Designing a minibinder against an AsnC family regulator

The target was an AsnC family transcriptional regulator from Candidatus Verstraetearchaeota, or possibly one domain of it.

Target sequence: MPEGCAEREPKIDDLDRKIIEILRSDGRASFRSIASKVGLSSVAVRERINKLLKENVIKGFFAHIDASKIGRGTSAIFDVIAEPSMIEKVGAEIAKFDEVVRVYERMSGSELHVHALFRNQKEMEDFIKDKLYKIPGIVNVKASLVLRRYKIDPSLSI

Starting binder, 84 residues: PTRREIFEIIAEDLREGLKDILTEEEIQRMIDRVEEVMKDPSVESILVEVELEKKPDGWKRTVYVFYEDEDGEFNPIITIEKNQ

Computed backbone of the complex, before any changes:
Amino acid sequence: MPEGCAEREPKIDDLDRKIIEILRSDGRASFRSIASKVGLSSVAVRERINKLLKENVIKGFFAHIDASKIGRGTSAIFDVIAEPSMIEKVGAEIAKFDEVVRVYERMSGSELHVHALFRNQKEMEDFIKDKLYKIPGIVNVKASLVLRRYKIDPSLSI
Amino acid sequence: PTRREIFEIIAEDLREGLKDILTEEEIQRMIDRVEEVMKDPSVESILVEVELEKKPDGWKRTVYVFYEDEDGEFNPIITIEKNQ
Repeated sequence: MPEGCAEREPKIDDLDRKIIEILRSDGRASFRSIASKVGLSSVAVRERINKLLKENVIKGFFAHIDASKIGRGTSAIFDVIAEPSMIEKVGAEIAKFDEVVRVYERMSGSELHVHALFRNQKEMEDFIKDKLYKIPGIVNVKASLVLRRYKIDPSLSI
Repeated sequence: PTRREIFEIIAEDLREGLKDILTEEEIQRMIDRVEEVMKDPSVESILVEVELEKKPDGWKRTVYVFYEDEDGEFNPIITIEKNQ
């Protein structure tokens, strides 16, 4: 970088921000629709969105899936304490289960952080009892799960 | 839907989802607390969480109900602890 350069271009400008806000509420908004709303041509909108994707400001366009609608709506976090000499083997065994999304070894060297998905709380409890505690080296399991999250639009009448 | 209608949905889901963990009285206490909290229009979500820990003599189950404020912070409404 030249030492004489005192100024840097911003990563995103006000028009980029407007485009992002439209896409946050409607990820399928057409370039033409966005263009009319922000006062640009459709070509200019496409170029800006392509830049935002290339620079990883927009990471992509994805379906937001309600896991409960496909039968796996219960997300659980396990804190698993294991014998220190067995932690790697325990982690490897846990990672084999289809229910398990991720396994992290904590810096302590005796604890694993596990994310898993279940149909309901009963399935999660059975998993702990019938699968986790069958693995040699597990000392203790503490599980936390969100049963439900309810979004309540603040504009709704009482 | 109205906030009242959303509350009725929450109440039914709590009865169904916690019937094997809590007594009907405990569930009703949670429902009553949720109803009271939902009268505050700034409350934008209700969160129900269960913590489960295997103990030598059985299971420890803790049911938390939180509301989420405008800043994204979780504030407890009620906590019920059950030992096996």

The site comprised a target strand from N140 to K151, the loop beyond it carrying I152, and a helical face from Q121 to Y133. The binder's first strand lay alongside the target strand, joined by backbone hydrogen bonds, while its first helix covered the end around Y150. Every complex described here was modeled, and every binding outcome is a prediction rather than a measurement. Each step made substitutions in the incumbent, the best binder so far, and was compared with it.

Step 1. E to K at position 44 was predicted to be harmless, and the incumbent stayed. This residue, at the start of the binder's first strand, kept its backbone hydrogen bond to target I152 but lost contact with P154. Reversing the charge made little difference, suggesting that the backbone did the useful work.

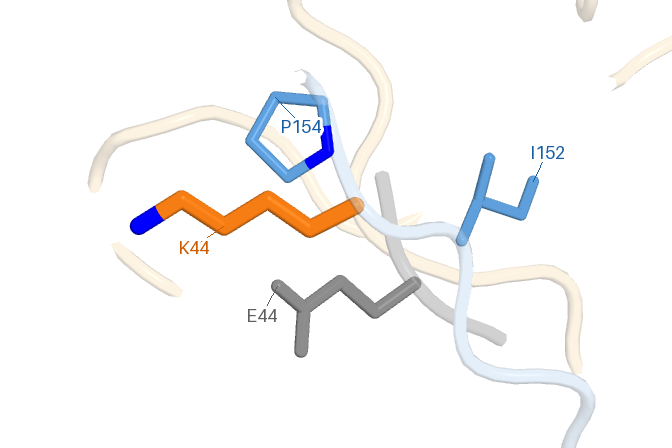
E to K at position 44 near target I152 and P154, with the old side chain gray, the new one orange and target residues blue. These views use one predicted model apiece and draw its polar contacts as dashes; only those that persist from model to model count as bonds in the text.

Step 2. L to V at position 52 left the ranking about level and was not kept. Leucine had reached from the first strand to M124 and E125 on the target helix. The shorter valine retained M124 and the backbone bond to A143 but let go of E125, while binder E53 lost contact with target K142.

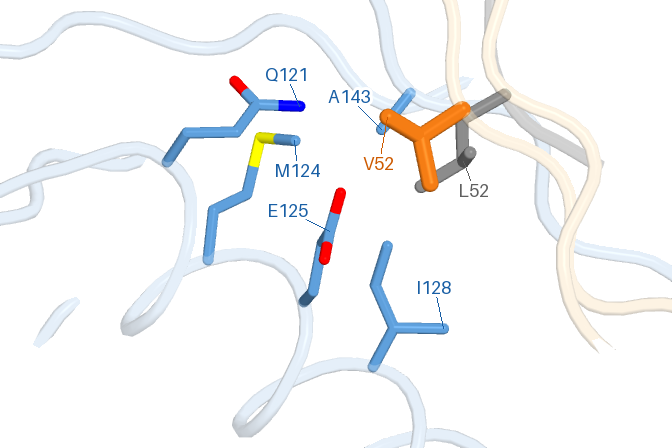
L to V at position 52, with target Q121, M124, E125, I128 and A143.

Step 3. E to D at position 53 was predicted to be harmful and was discarded. The glutamate, on the first strand, had hydrogen-bonded to target N140 and rested against K142. The variant could not be placed reliably on the target. Aspartate has the same charge but is one carbon shorter, so reach may have mattered.

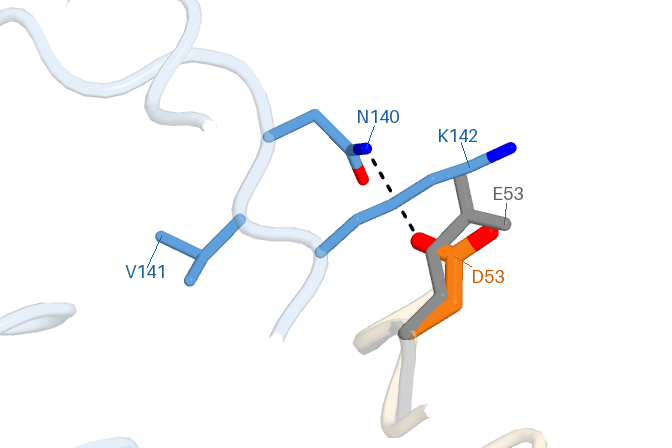
E to D at position 53, with target N140, V141 and K142.

Step 4. Together, V to W at position 43, V to F at position 48 and E to Q at position 68 ranked worse and were dropped. Binder V48 had formed backbone bonds with target L147 and R148 and nestled against L147. V43, in a loop, and E68, on the second strand, had only grazed target I152 and R149, respectively. The new binding arrangement was uncertain. A bulky ring might have crowded the paired strands, but no single substitution could be blamed.

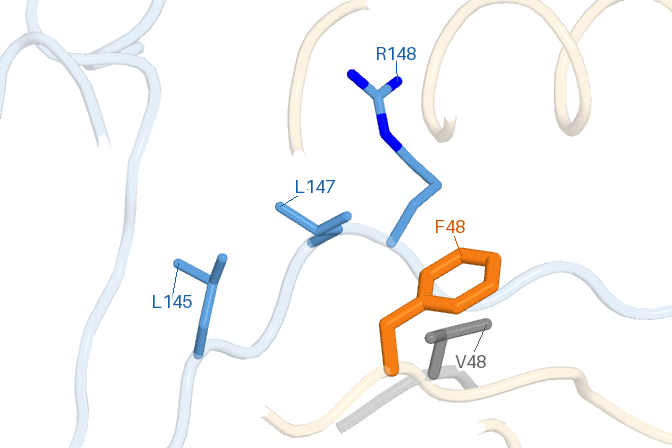
V to F at position 48, with target L145, L147 and R148.

Step 5. E to P at position 49 brought a predicted loss, so the incumbent stood. The glutamate had only brushed target S144 through L147, but it sat in the middle of the pairing strand. Proline lacks a backbone NH and restricts the chain's shape, so it probably distorted that strand. No dependable model of the complex emerged.

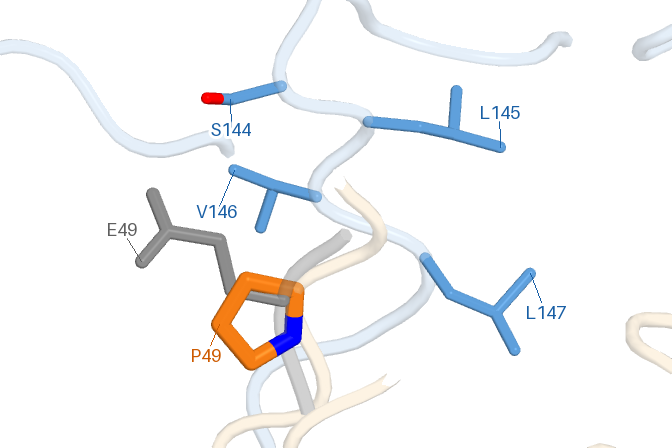
E to P at position 49, with target S144, L145, V146 and L147.

Step 6. L to R at position 52 was predicted to be damaging and was not retained. Leucine had lain against target M124 and E125, whereas with arginine the binder found no convincing placement. Despite the nearby glutamate, a long, charged side chain probably fitted poorly in this largely nonpolar space.

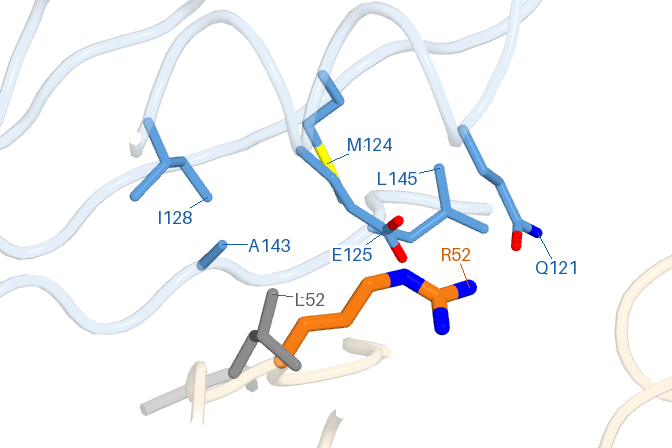
L to R at position 52, with target Q121, M124, E125, I128, A143 and L145.

Step 7. G to D at position 17 gave a predicted gain and became the incumbent. The glycine, in the binder's first helix, had scarcely met target L147. Aspartate formed a salt bridge with target R148, already a partner of binder D13. The added charge pairing plausibly outweighed the contact lost between binder L18 and target L147.

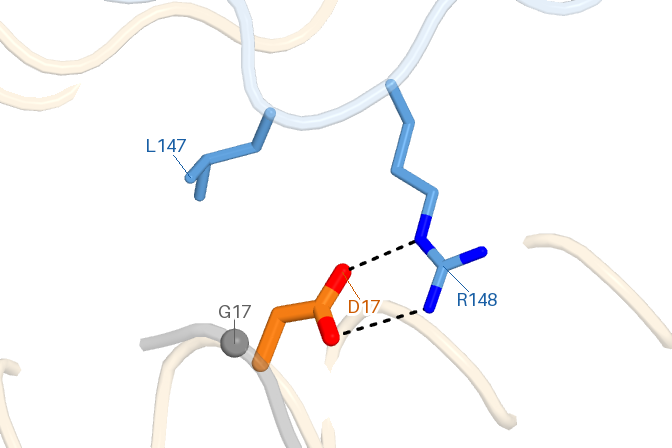
G to D at position 17, with target L147 and R148.

Step 8. L to I at position 52 was predicted to be tolerated, with no advantage, and was not adopted. Isoleucine preserved the contacts with target M124 and E125 and the backbone bond to A143, but missed Q121. Binder D13 also stopped resting on target Y150, and binder K54 on K129. A hydrophobic residue of equal size apparently served about as well.

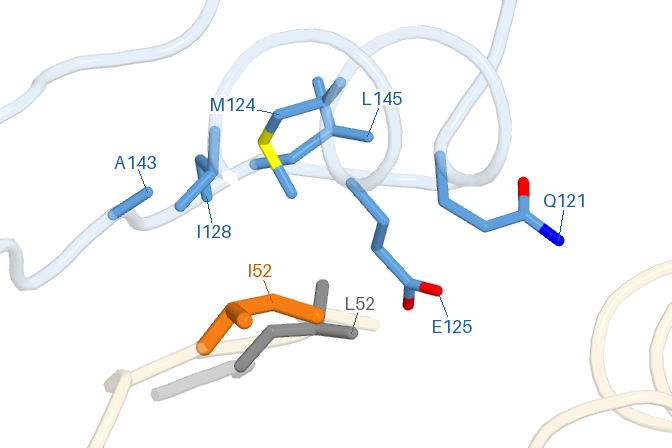
L to I at position 52, with target Q121, M124, E125, I128, A143 and L145.

Step 9. Combining I to L at position 6, K to M at position 54 and T to S at position 79 was predicted to be helpful, and all were carried forward. In the first helix, L6 added target Y150 to the existing I152 contact. On the first strand, M54 kept target K129 and added Y133, while removing a positive charge beside that lysine. Position 79, on the third strand, had no lasting target contact either way. Broader nonpolar packing was a likely explanation, though the credit could not be divided.

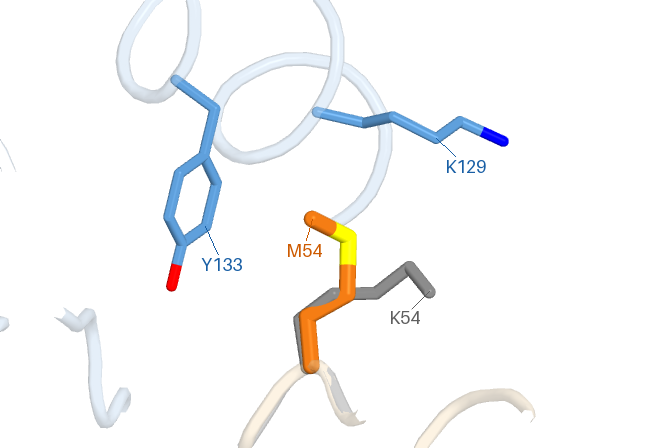
K to M at position 54, with target K129 and Y133.

Step 10. L to G at position 18, L to I at position 47 and E to L at position 51 produced a large predicted loss, and none was kept. Glycine gave up the first helix's faint contact with target L147. On the first strand, I47 kept target R149 but traded V146 for K151, and L51 settled against target I77, S144 and V146, where glutamate had only skimmed the target strand. The whole binder shifted. Its N-terminal end gained contacts with the target loop, but binder R3, D13 and M38 lost packing against S157, R148 and I152, respectively. Glycine may have loosened the helix, but its effect was not isolated.

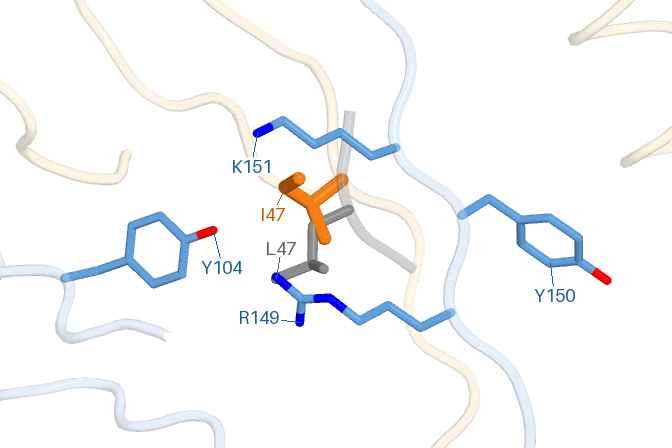
L to I at position 47, with the old binder laid onto the new pose and target Y104, R149, Y150 and K151 drawn.

Step 11. L to V at position 52 ranked far better and became the incumbent. Here leucine had touched E125 on the target helix, whereas valine touched both M124 and E125 and kept the backbone bond to A143. Binder I21 and V50 gained contact with target Q121, and binder E49 with V146, although binder R3 lost I152. The compact, strand-favoring valine may have let its neighbors seat more closely. The same substitution had been neutral in step 2, so its value apparently depended on the changes adopted since.

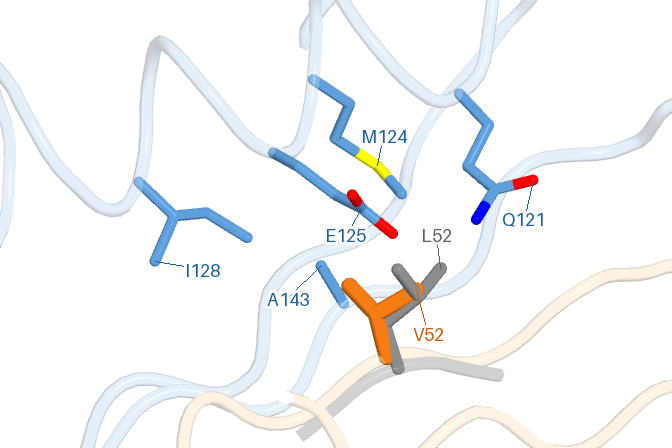
L to V at position 52, with target Q121, M124, E125, I128 and A143.

Step 12. The combination of T to D at position 2, V to M at position 50 and M to Y at position 54 was predicted to be harmful and was set aside. Position 2, near the N terminus, stayed clear of the target. M50 added target L145 to its Q121 and L147 contacts, and Y54 kept K129 and Y133 while adding a hydrogen bond involving the backbone with Y133. Binder R3 regained I152, but the I21–Q121 and E49–V146 contacts from the previous step vanished. The larger side chains may have disturbed that fit, though none was tested alone.

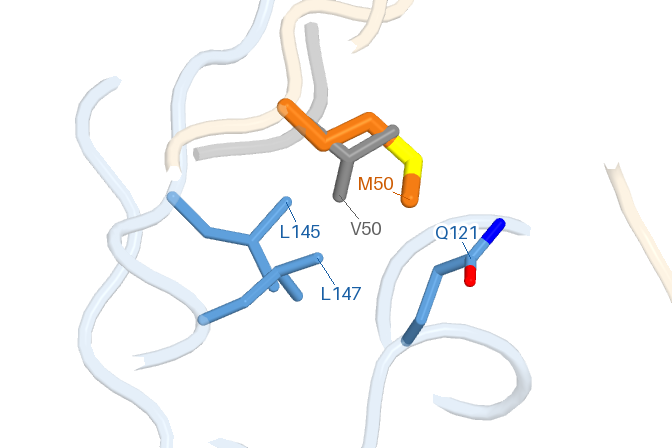
V to M at position 50, with target Q121, L145 and L147.

Step 13. I to L at position 21 ranked worse, leaving the incumbent in place. In this binder loop, isoleucine had sat against target Q121, which leucine hardly reached. Binder V50 also lost Q121, although binder E53 gained packing against N140. Since the two residues are isomers, side-chain shape seemed to matter here.

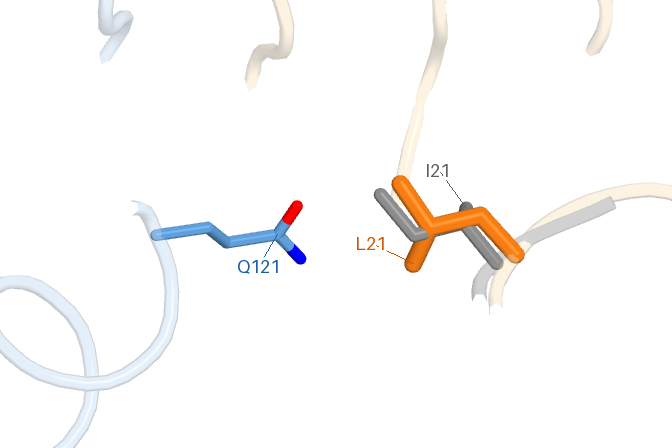
I to L at position 21, with target Q121.

Step 14. E to A at position 44 was predicted to be neutral and was not carried forward. The backbone bond to target I152 persisted, while binder I46 gained contact with I152 and binder R3 lost L156. As in step 1, the glutamate side chain appeared dispensable.

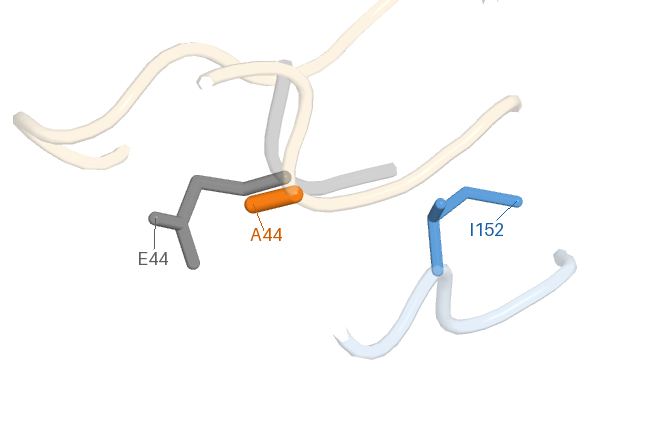
E to A at position 44, with target I152.

Step 15. E to S at position 53 was predicted to be severely damaging and was discarded. Serine lost the hydrogen bond to target N140 and only skirted N140 through K142. Binder M54 gained packing with target I128 and hydrogen bonds with Y133 and V141, while binder W59 lost I128. Both shorter replacements at position 53 had fared worse, supporting the inference that glutamate's reach was needed.

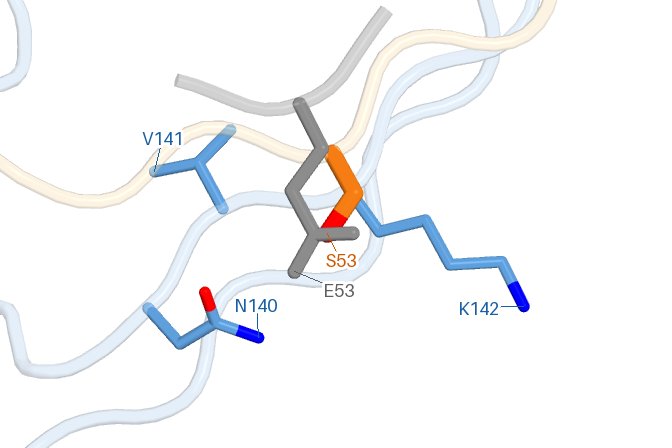
E to S at position 53, with target N140, V141 and K142.

Step 16. With V to E at position 50, the design ranked far worse, and the incumbent remained. Glutamate replaced valine's packing against target Q121 with a hydrogen bond, keeping the L147 contact and the backbone bond to L145. A few contacts formed elsewhere, but binder I21, E49 and V52 lost target Q121, V146 and E125, respectively. Partly burying a charge beside L147 probably cost more than the hydrogen bond returned.

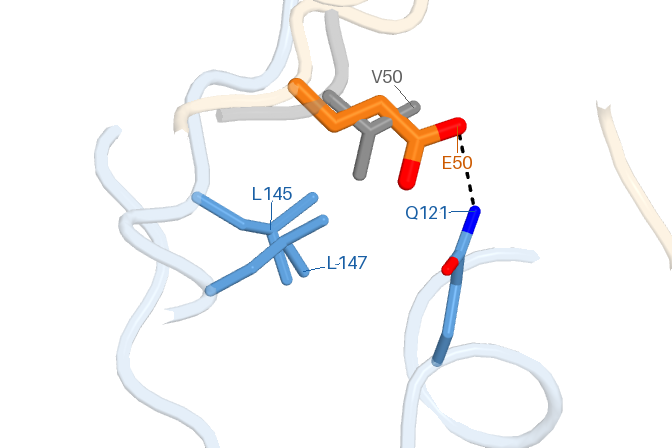
V to E at position 50, with target Q121, L145 and L147.

The best design was the one from step 11, carrying L6, D17, V52, M54 and S79. It ranked far better than the start, and its interface was predicted with confidence.

Final sequence: PTRRELFEIIAEDLREDLKDILTEEEIQRMIDRVEEVMKDPSVESILVEVEVEMKPDGWKRTVYVFYEDEDGEFNPIISIEKNQ

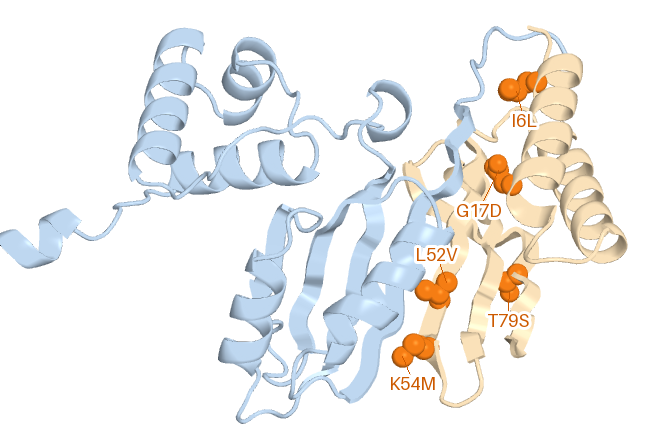
The whole final complex, with the target pale blue, the binder pale orange and side chains that differ from the start as orange spheres.

For this target, the predictions favored an unbroken binder strand, with positions 44, 46, 48, 50 and 52 making backbone bonds along target A143 to I152. They favored compact hydrophobic side chains at 48, 50 and 52, facing target L147, Q121 and M124, and isoleucine at 21 against Q121. On the polar side, they favored glutamate at 53 reaching target N140, and aspartate at 17 joining D13 at target R148. The side chain at 44 mattered little.

The best model also placed nonpolar L6, I10, M38 and I46 over target Y150 and I152, M54 and W59 against the target helix, and R61 and E68 in salt bridges with target E125 and R149, though none of these was tested alone. The predictions argued against proline within the pairing strand, glutamate at 50, arginine at 52, shorter side chains at 53 and leucine at 21. Added bulk at 48 or 50 and glycine at 18 were suspect, but appeared only in combinations.